Interviewer: The target is a DUF2188 domain-containing protein from Synechococcaceae.

Target sequence: MTYTVISHDAWGSADVGSFASLEQAREVFQALQNDRWFLADGSVRGLSIVQQTSGSEPCTVERFSFPHT

Starting minibinder sequence: SRMQARIYFNGKITVEELIEAVKEEISKNFGIDKDKLKVEEFYMYEVAGLLLASALLTFEDKDGKKRKIFVHGFANIPKEDESENYIDIKARLQ

Here is the predicted structure of the unmutated complex.
Amino acid sequence: MTYTVISHDAWGSADVGSFASLEQAREVFQALQNDRWFLADGSVRGLSIVQQTSGSEPCTVERFSFPHT
Amino acid sequence: SRMQARIYFNGKITVEELIEAVKEEISKNFGIDKDKLKVEEFYMYEVAGLLLASALLTFEDKDGKKRKIFVHGFANIPKEDESENYIDIKARLQ
């Protein structure tokens, strides 16, 4: 089971990192919400945490949208 | 204009080495002379074993207009026994 932090922008999505625990993924997820350059870039629309369990489809377990979009 | 690149390195990379590598990728992908790129701000921090880096670069275009390039980078912390380490960067010319 892994948790992947994904950034979303106008031209696609990018994996930020993958973690064994939701706690680790949340640390990054929260850090990026408050990262001044992520906020200032203007092209990043949001973030998500996706859970991947073996044999199952990926499941989005958290999502955040930046207000300046 | 947008770009993505993977910067490979052996062992630990210093901040200075990373900045130079970022400038090289920007120059290659956007066609900007590396010597014209000025690093206005750069910072890095670690969270949950992931290295996060961000930079603001500027240059003066042919018309004298100051242009901005936003750079974001993500990497696992380099490991001693890894033969291949890299940082993935995304950059956008504003």
């Amino acid at each position: 089971m892994t948790y992947t932090v994904i950034s979303h922008d106008a031209w696609g999505s990018a994996d930020v990192g993958s973690f064994a625990s939701l706690e680790q993924a949340r640390e990054v997820f929260q850090a990026l919400q408050n990262d001044r350059w992520f906020l200032a870039d203007g092209s990043v629309r949001g973030l998500s945490i996706v859970q991947q369990t073996s044999g199952s489809e990926p499941c989005t377990v958290e999502r955040f949208s930046f207000p300046h979009t | 204009s947008r770009m993505q690149a993977r910067i490979y390195f052996n062992g630990k990379i210093t901040v200075e080495e990373l900045i130079e590598a970022v400038k090289e990728e920007i120059s290659k992908n956007f066609g900007i002379d590396k010597d014209k790129l000025k690093v206005e701000e750069f910072y890095m921090y670690e969270v949950a074993g992931l290295l996060l880096a961000s930079a603001l670069l500027t240059f003066e275009d042919k018309d004298g207009k100051k242009r901005k390039i936003f750079v974001h980078g993500f990497a696992n912390i380099p490991k001693e026994d890894e033969s291949e380490n890299y940082i993935d960067i995304k950059a956008r010319l504003q």

Designer: All structures and binding effects here are computed predictions that only experiments could confirm.

Interviewer: The first trial changes binder Arg92 to His, on strand 5. What happens?

Designer: It gives a large predicted gain and becomes the current lead. Arginine forms a salt bridge with target Asp41 and hydrogen bonds to its backbone and to Ser43. Histidine gives up the salt bridge but hydrogen bonds to both residues and adds packing against target Trp11 and Asp41. A compact polar ring seems to fit this site better.

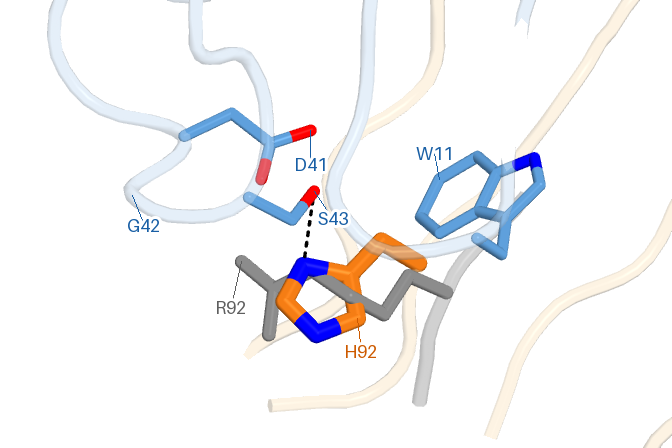
Binder Arg92 to His, with the old side chain gray, the new one orange, and target Trp11, Asp41, Gly42 and Ser43 blue. In every panel, a dashed line is a polar contact in that particular model; the discussion ignores those that don't recur across predictions.

Interviewer: What about binder Gln4 to Trp, on strand 1?

Designer: Predicted binding is essentially unchanged, so Gln4 stays. Glutamine only grazes target Trp11, and the larger tryptophan finds no lasting contact.

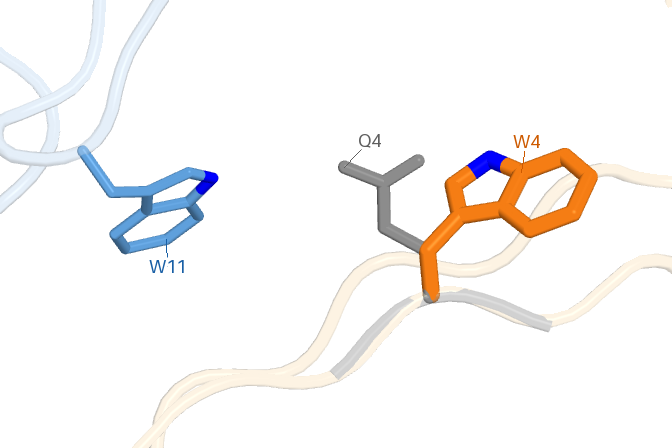
Binder Gln4 to Trp, with target Trp11.

Interviewer: And binder Leu56 to Val, on strand 3?

Designer: That is a large predicted loss. Both side chains touch target Trp37, but with valine, binder Glu41 loses its hydrogen bond to that ring, and binder Tyr43 loses its bond to the target Arg36 backbone. Leucine's longer reach may hold Trp37 in a position that suits these neighbors.

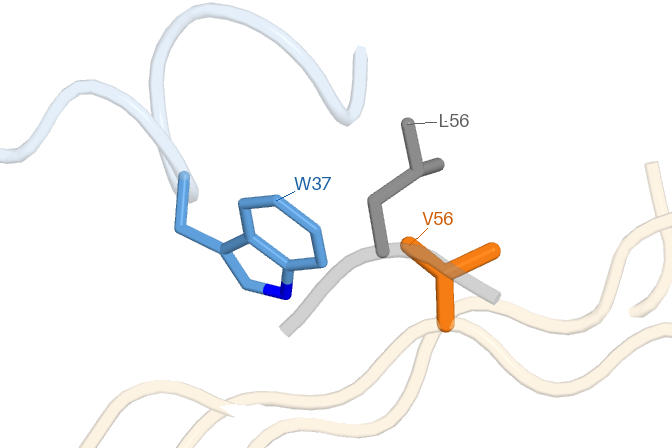
Binder Leu56 to Val, with target Trp37.

Interviewer: How does binder Phe70 to Ile fare, on strand 4?

Designer: It is predicted to bind worse. Phenylalanine lies against target Trp37, Ala40 and Asp41, while isoleucine misses Ala40. The flat ring probably covers this patch better than a branched chain.

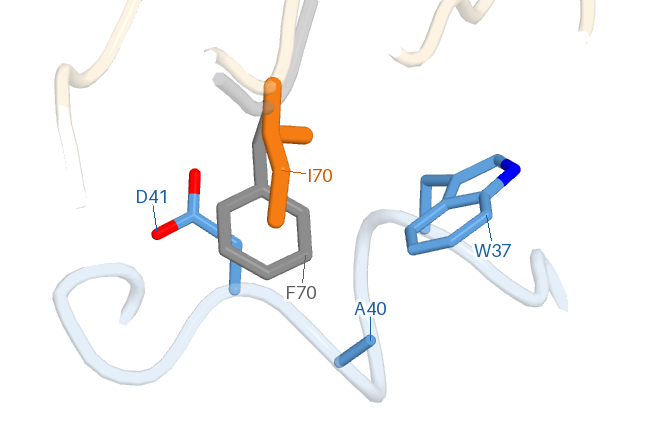
Binder Phe70 to Ile, with target Trp37, Ala40 and Asp41.

Interviewer: What does binder Glu41 to Tyr do, on strand 2?

Designer: The modelled interaction gets much weaker. Glutamate makes a salt bridge with target Arg36 and a hydrogen bond to Trp37. Tyrosine cannot be placed reliably, so its contacts are unknown, though removing the negative charge beside Arg36 is a plausible cost.

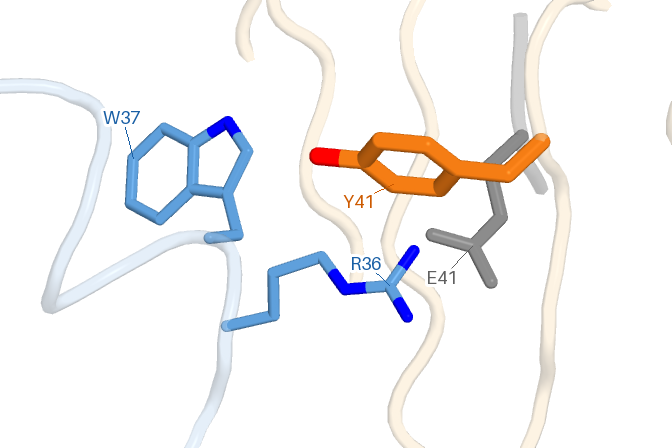
Binder Glu41 to Tyr, with target Arg36 and Trp37.

Interviewer: And binder Leu52 to Gln, on strand 3?

Designer: This mutation is predicted to destabilize the complex greatly. Leucine only brushes target Val16 and Leu32, and glutamine actually rests more fully against Leu32. However, a polar amide may be costly among these hydrophobic groups, and the hydrogen bond from binder Glu41 to target Trp37 also disappears.

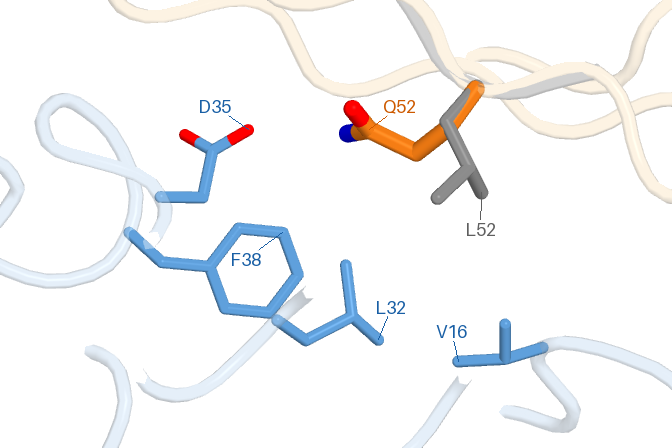
Binder Leu52 to Gln, with target Val16, Leu32, Asp35 and Phe38.

Interviewer: What comes of binder His72 to Phe, on strand 4?

Designer: Predicted binding is reduced. Histidine sits against target Phe38 and Asp41 and hydrogen bonds to the latter. Phenylalanine keeps Phe38 and reaches target Leu32, but its ring cannot make that hydrogen bond, which likely matters more.

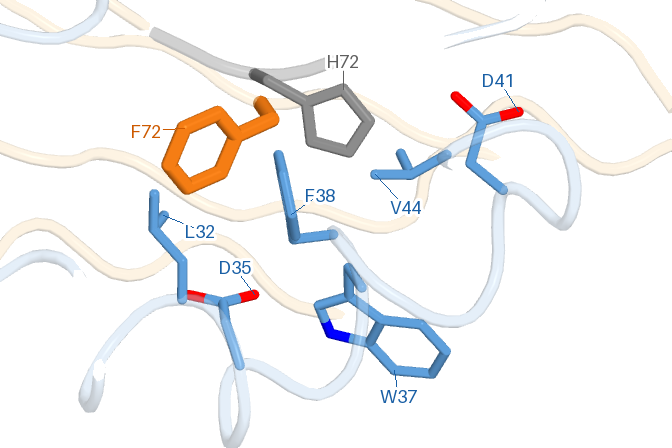
Binder His72 to Phe, with target residues including Leu32, Phe38 and Asp41.

Interviewer: How about binder Phe70 to Leu?

Designer: It brings a predicted loss. Leucine meets the same target residues as phenylalanine, Ala40 included, while binder Tyr43 and His92 shed contacts. Since both isoleucine and leucine fall short, the aromatic shape appears more important than simply reaching Ala40.

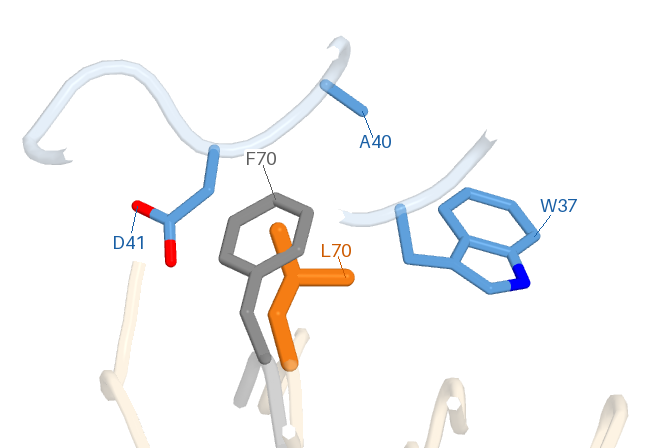
Binder Phe70 to Leu, with target Trp37, Ala40 and Asp41.

Interviewer: What happens with binder Lys90 to Ile, on strand 5?

Designer: Predicted binding is improved, and Ile90 joins His92 in the current lead. Lysine's hydrogen bond to target Ser7 and salt bridge with Asp9 are lost, and isoleucine only skims Asp9 and Ala14. But target Asp9 now pairs with binder Arg2 and hydrogen bonds to binder His92, so the benefit may come from letting those neighbors take over.

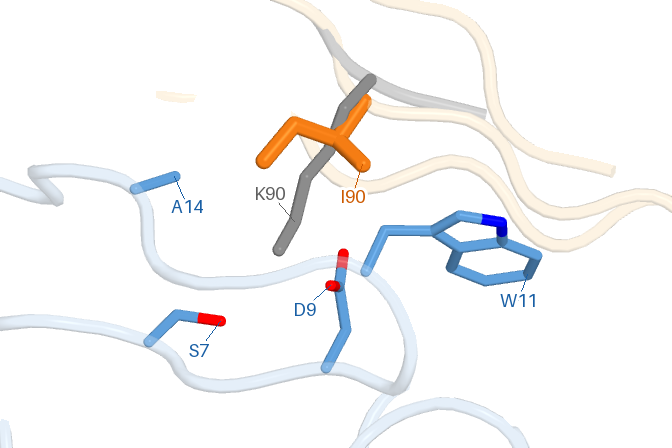
Binder Lys90 to Ile, with target Ser7, Asp9, Trp11 and Ala14.

Interviewer: On that lead, what does binder Leu56 to Ser do?

Designer: The modelled interaction gets weaker. Serine still touches target Trp37, but as with valine, binder Glu41 loses its hydrogen bond to that residue. Both results suggest that a shorter side chain supports the tryptophan less well.

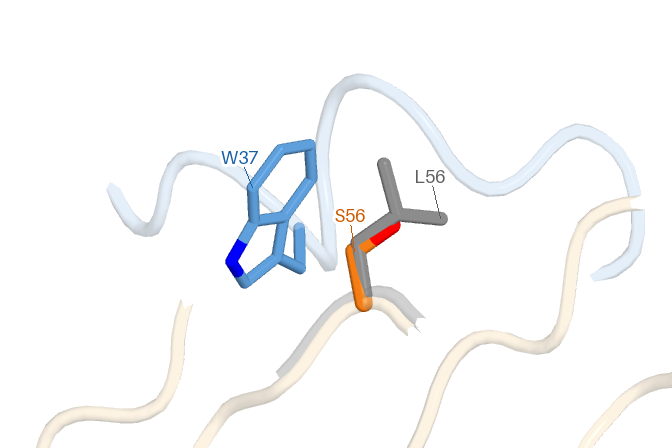
Binder Leu56 to Ser, with target Trp37.

Interviewer: And binder Leu52 to Ile?

Designer: It is predicted to bind about as well, so Leu52 remains. Isoleucine firms up leucine's faint contact with target Leu32 without evident benefit. Set beside glutamine, this suggests that staying hydrophobic counts for more here than closer contact.

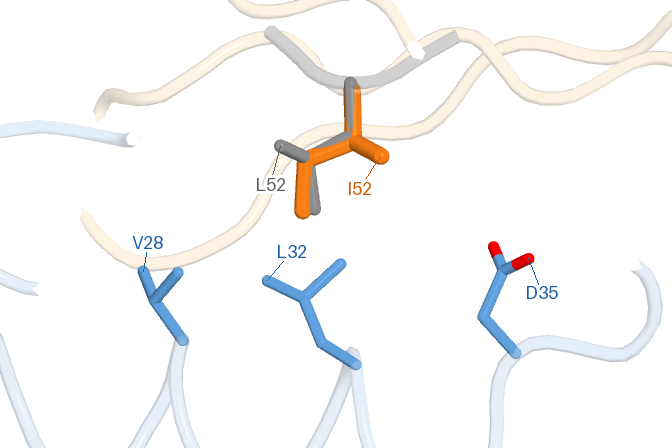
Binder Leu52 to Ile, with target Val28, Leu32 and Asp35.

Interviewer: How does binder His72 to Phe fare with Ile90 present?

Designer: It is again a predicted loss. This time phenylalanine keeps the packing against target Phe38 and Asp41 and adds Trp37, yet the hydrogen bond to Asp41 is missing. In both trials binder Phe74 also loses touch with target Phe38, so the cost may extend beyond that bond.

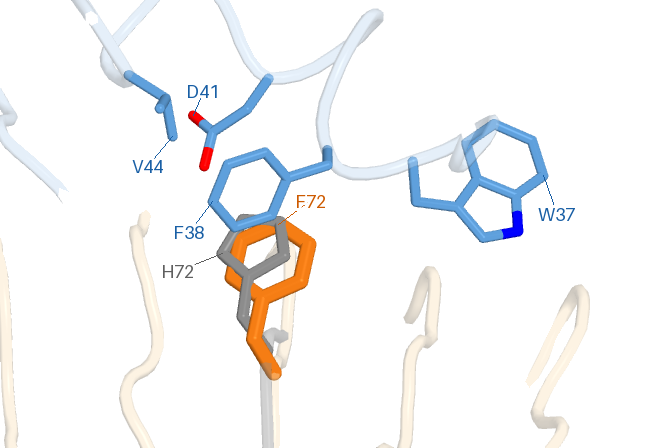
Binder His72 to Phe, with target Trp37, Phe38, Asp41 and Val44.

Interviewer: What about binder Leu50 to Trp, on strand 3?

Designer: That is predicted to destabilize the complex. Leucine nestles among target Val16, Gly17, Phe19 and Val28, whereas tryptophan retains only Gly17 and Phe19. It is probably too bulky to settle against the valines.

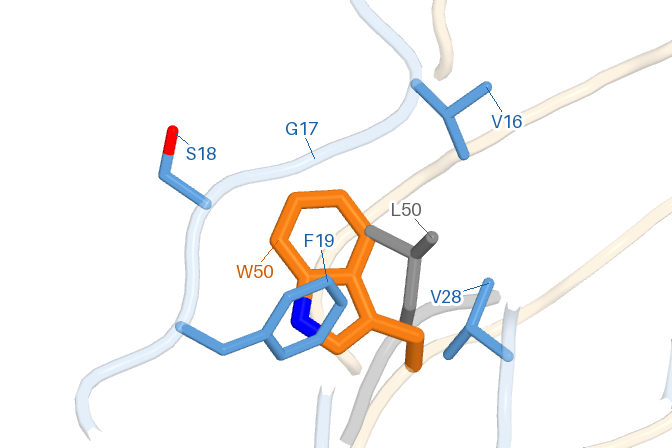
Binder Leu50 to Trp, with target Val16, Gly17, Ser18, Phe19 and Val28.

Interviewer: And binder Ser1 to Gln, at the start of strand 1?

Designer: The modelled interaction stays about the same, and Ser1 is kept. Either residue makes only glancing contact with target Trp11.

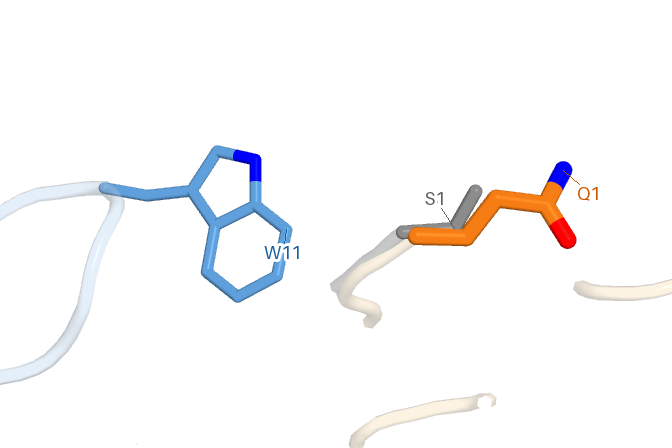
Binder Ser1 to Gln, with target Trp11.

Interviewer: Next door, what does binder Arg2 to Met do?

Designer: There is no clear predicted gain or loss, so Arg2 stays. Methionine preserves the packing against target Trp11 and drops the salt bridge with Asp9, which suggests that this charge pair is dispensable.

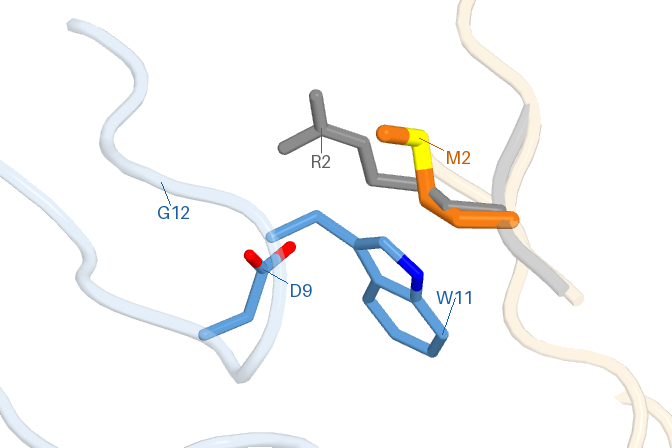
Binder Arg2 to Met, with target Asp9, Trp11 and Gly12.

Interviewer: And binder Arg2 to Trp?

Designer: This variant is predicted to bind worse. It too keeps target Trp11 and loses the Asp9 salt bridge, so the contacts don't explain why it differs from methionine. A flexible chain may fit here more easily than a broad, rigid ring.

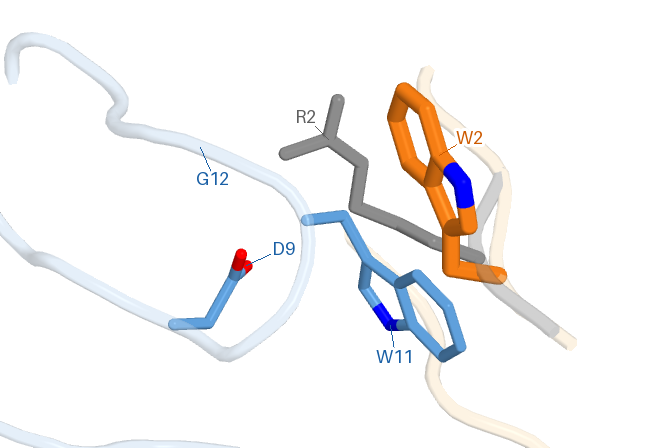
Binder Arg2 to Trp, with target Asp9, Trp11 and Gly12.

Interviewer: What comes of binder Val47 to Tyr, on strand 2?

Designer: Predicted binding is about unchanged, and the current lead keeps valine. Valine lies against Glu27, Val28 and Ala31 on a target helix. Tyrosine misses Val28, while binder Ala48 trades target Glu27 for Phe19, perhaps compensating.

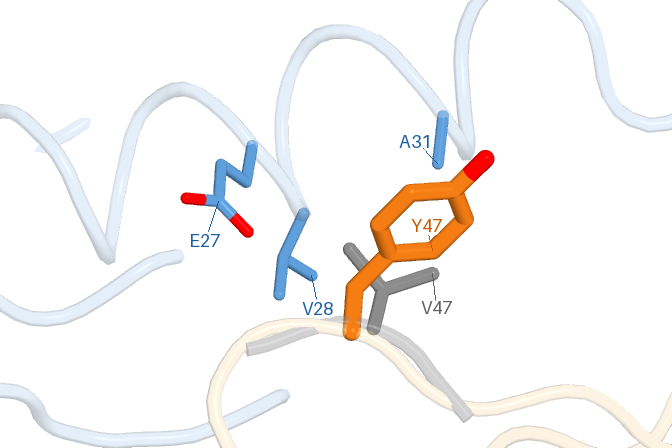
Binder Val47 to Tyr, with target Glu27, Val28 and Ala31.

Interviewer: How about binder Ala55 to Gly, on strand 3?

Designer: It is predicted to stabilize the complex, and Gly55 enters the current lead. Both residues make only marginal contact with target Trp37, and binder Tyr43 loses its hydrogen bond to the target Arg36 backbone. The contacts don't account for this gain, although removing a methyl group might let the strand adjust.

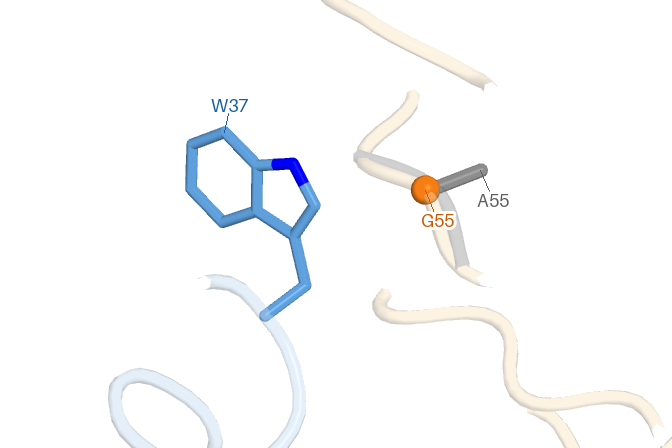
Binder Ala55 to Gly, with target Trp37.

Interviewer: With Gly55 in place, what does binder Val47 to Tyr do?

Designer: Now predicted binding is reduced, so valine stays. Tyrosine again keeps target Glu27 and Ala31 and misses Val28, but here binder Ala48 loses target Gln24 without gaining Phe19. The mutation's effect seems to depend on how its surroundings accommodate it.

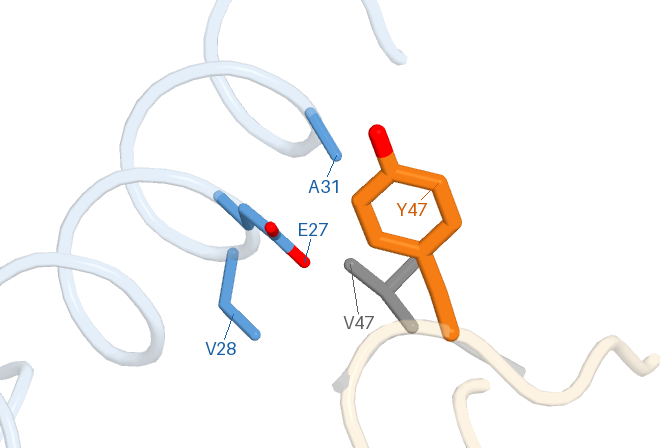
Binder Val47 to Tyr, with target Glu27, Val28 and Ala31.

Interviewer: Which variant ranks highest overall?

Designer: The one combining Arg92 to His, Lys90 to Ile and Ala55 to Gly. It is predicted to bind far better than the start, with a confidently modelled interface.

Final sequence: SRMQARIYFNGKITVEELIEAVKEEISKNFGIDKDKLKVEEFYMYEVAGLLLASGLLTFEDKDGKKRKIFVHGFANIPKEDESENYIDIIAHLQ

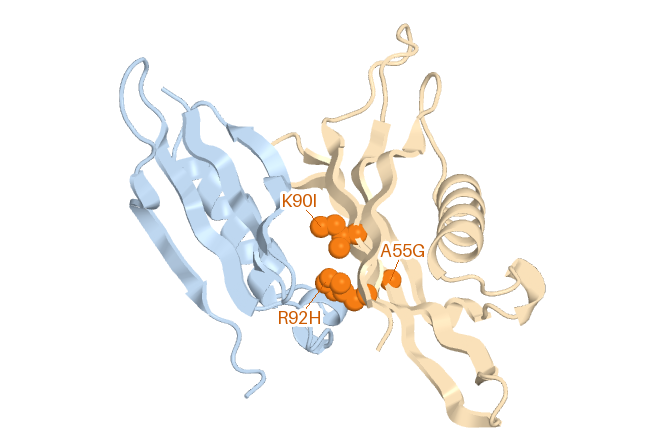
The whole final complex, with the target pale blue, the binder pale orange, and side chains that differ from the start as orange spheres.

Interviewer: What does this target want from a binder?

Designer: The predictions favor surrounding target Trp37 with a full-length leucine at binder position 56, an aromatic ring at 70, and a glutamate at 41 that also pairs with target Arg36. Around target Asp41, they favor histidines at binder positions 72 and 92, which combine packing with hydrogen bonding. Binder Tyr43, Tyr45 and Ser54 hydrogen bond to target Asp35, though no trial tests them.

On the hydrophobic patch around target Val16, Val28 and Leu32, the predictions favor moderate nonpolar side chains: binder Val47, Leu50, and leucine or isoleucine at 52. They also prefer isoleucine to lysine at binder position 90 and glycine to alanine at 55, possibly through indirect effects. The binder changes they disfavor are bulky rings at 2, 41, 47 and 50, a polar amide at 52, shorter chains at 56, aliphatic replacements at 70, and a ring that cannot hydrogen bond at 72.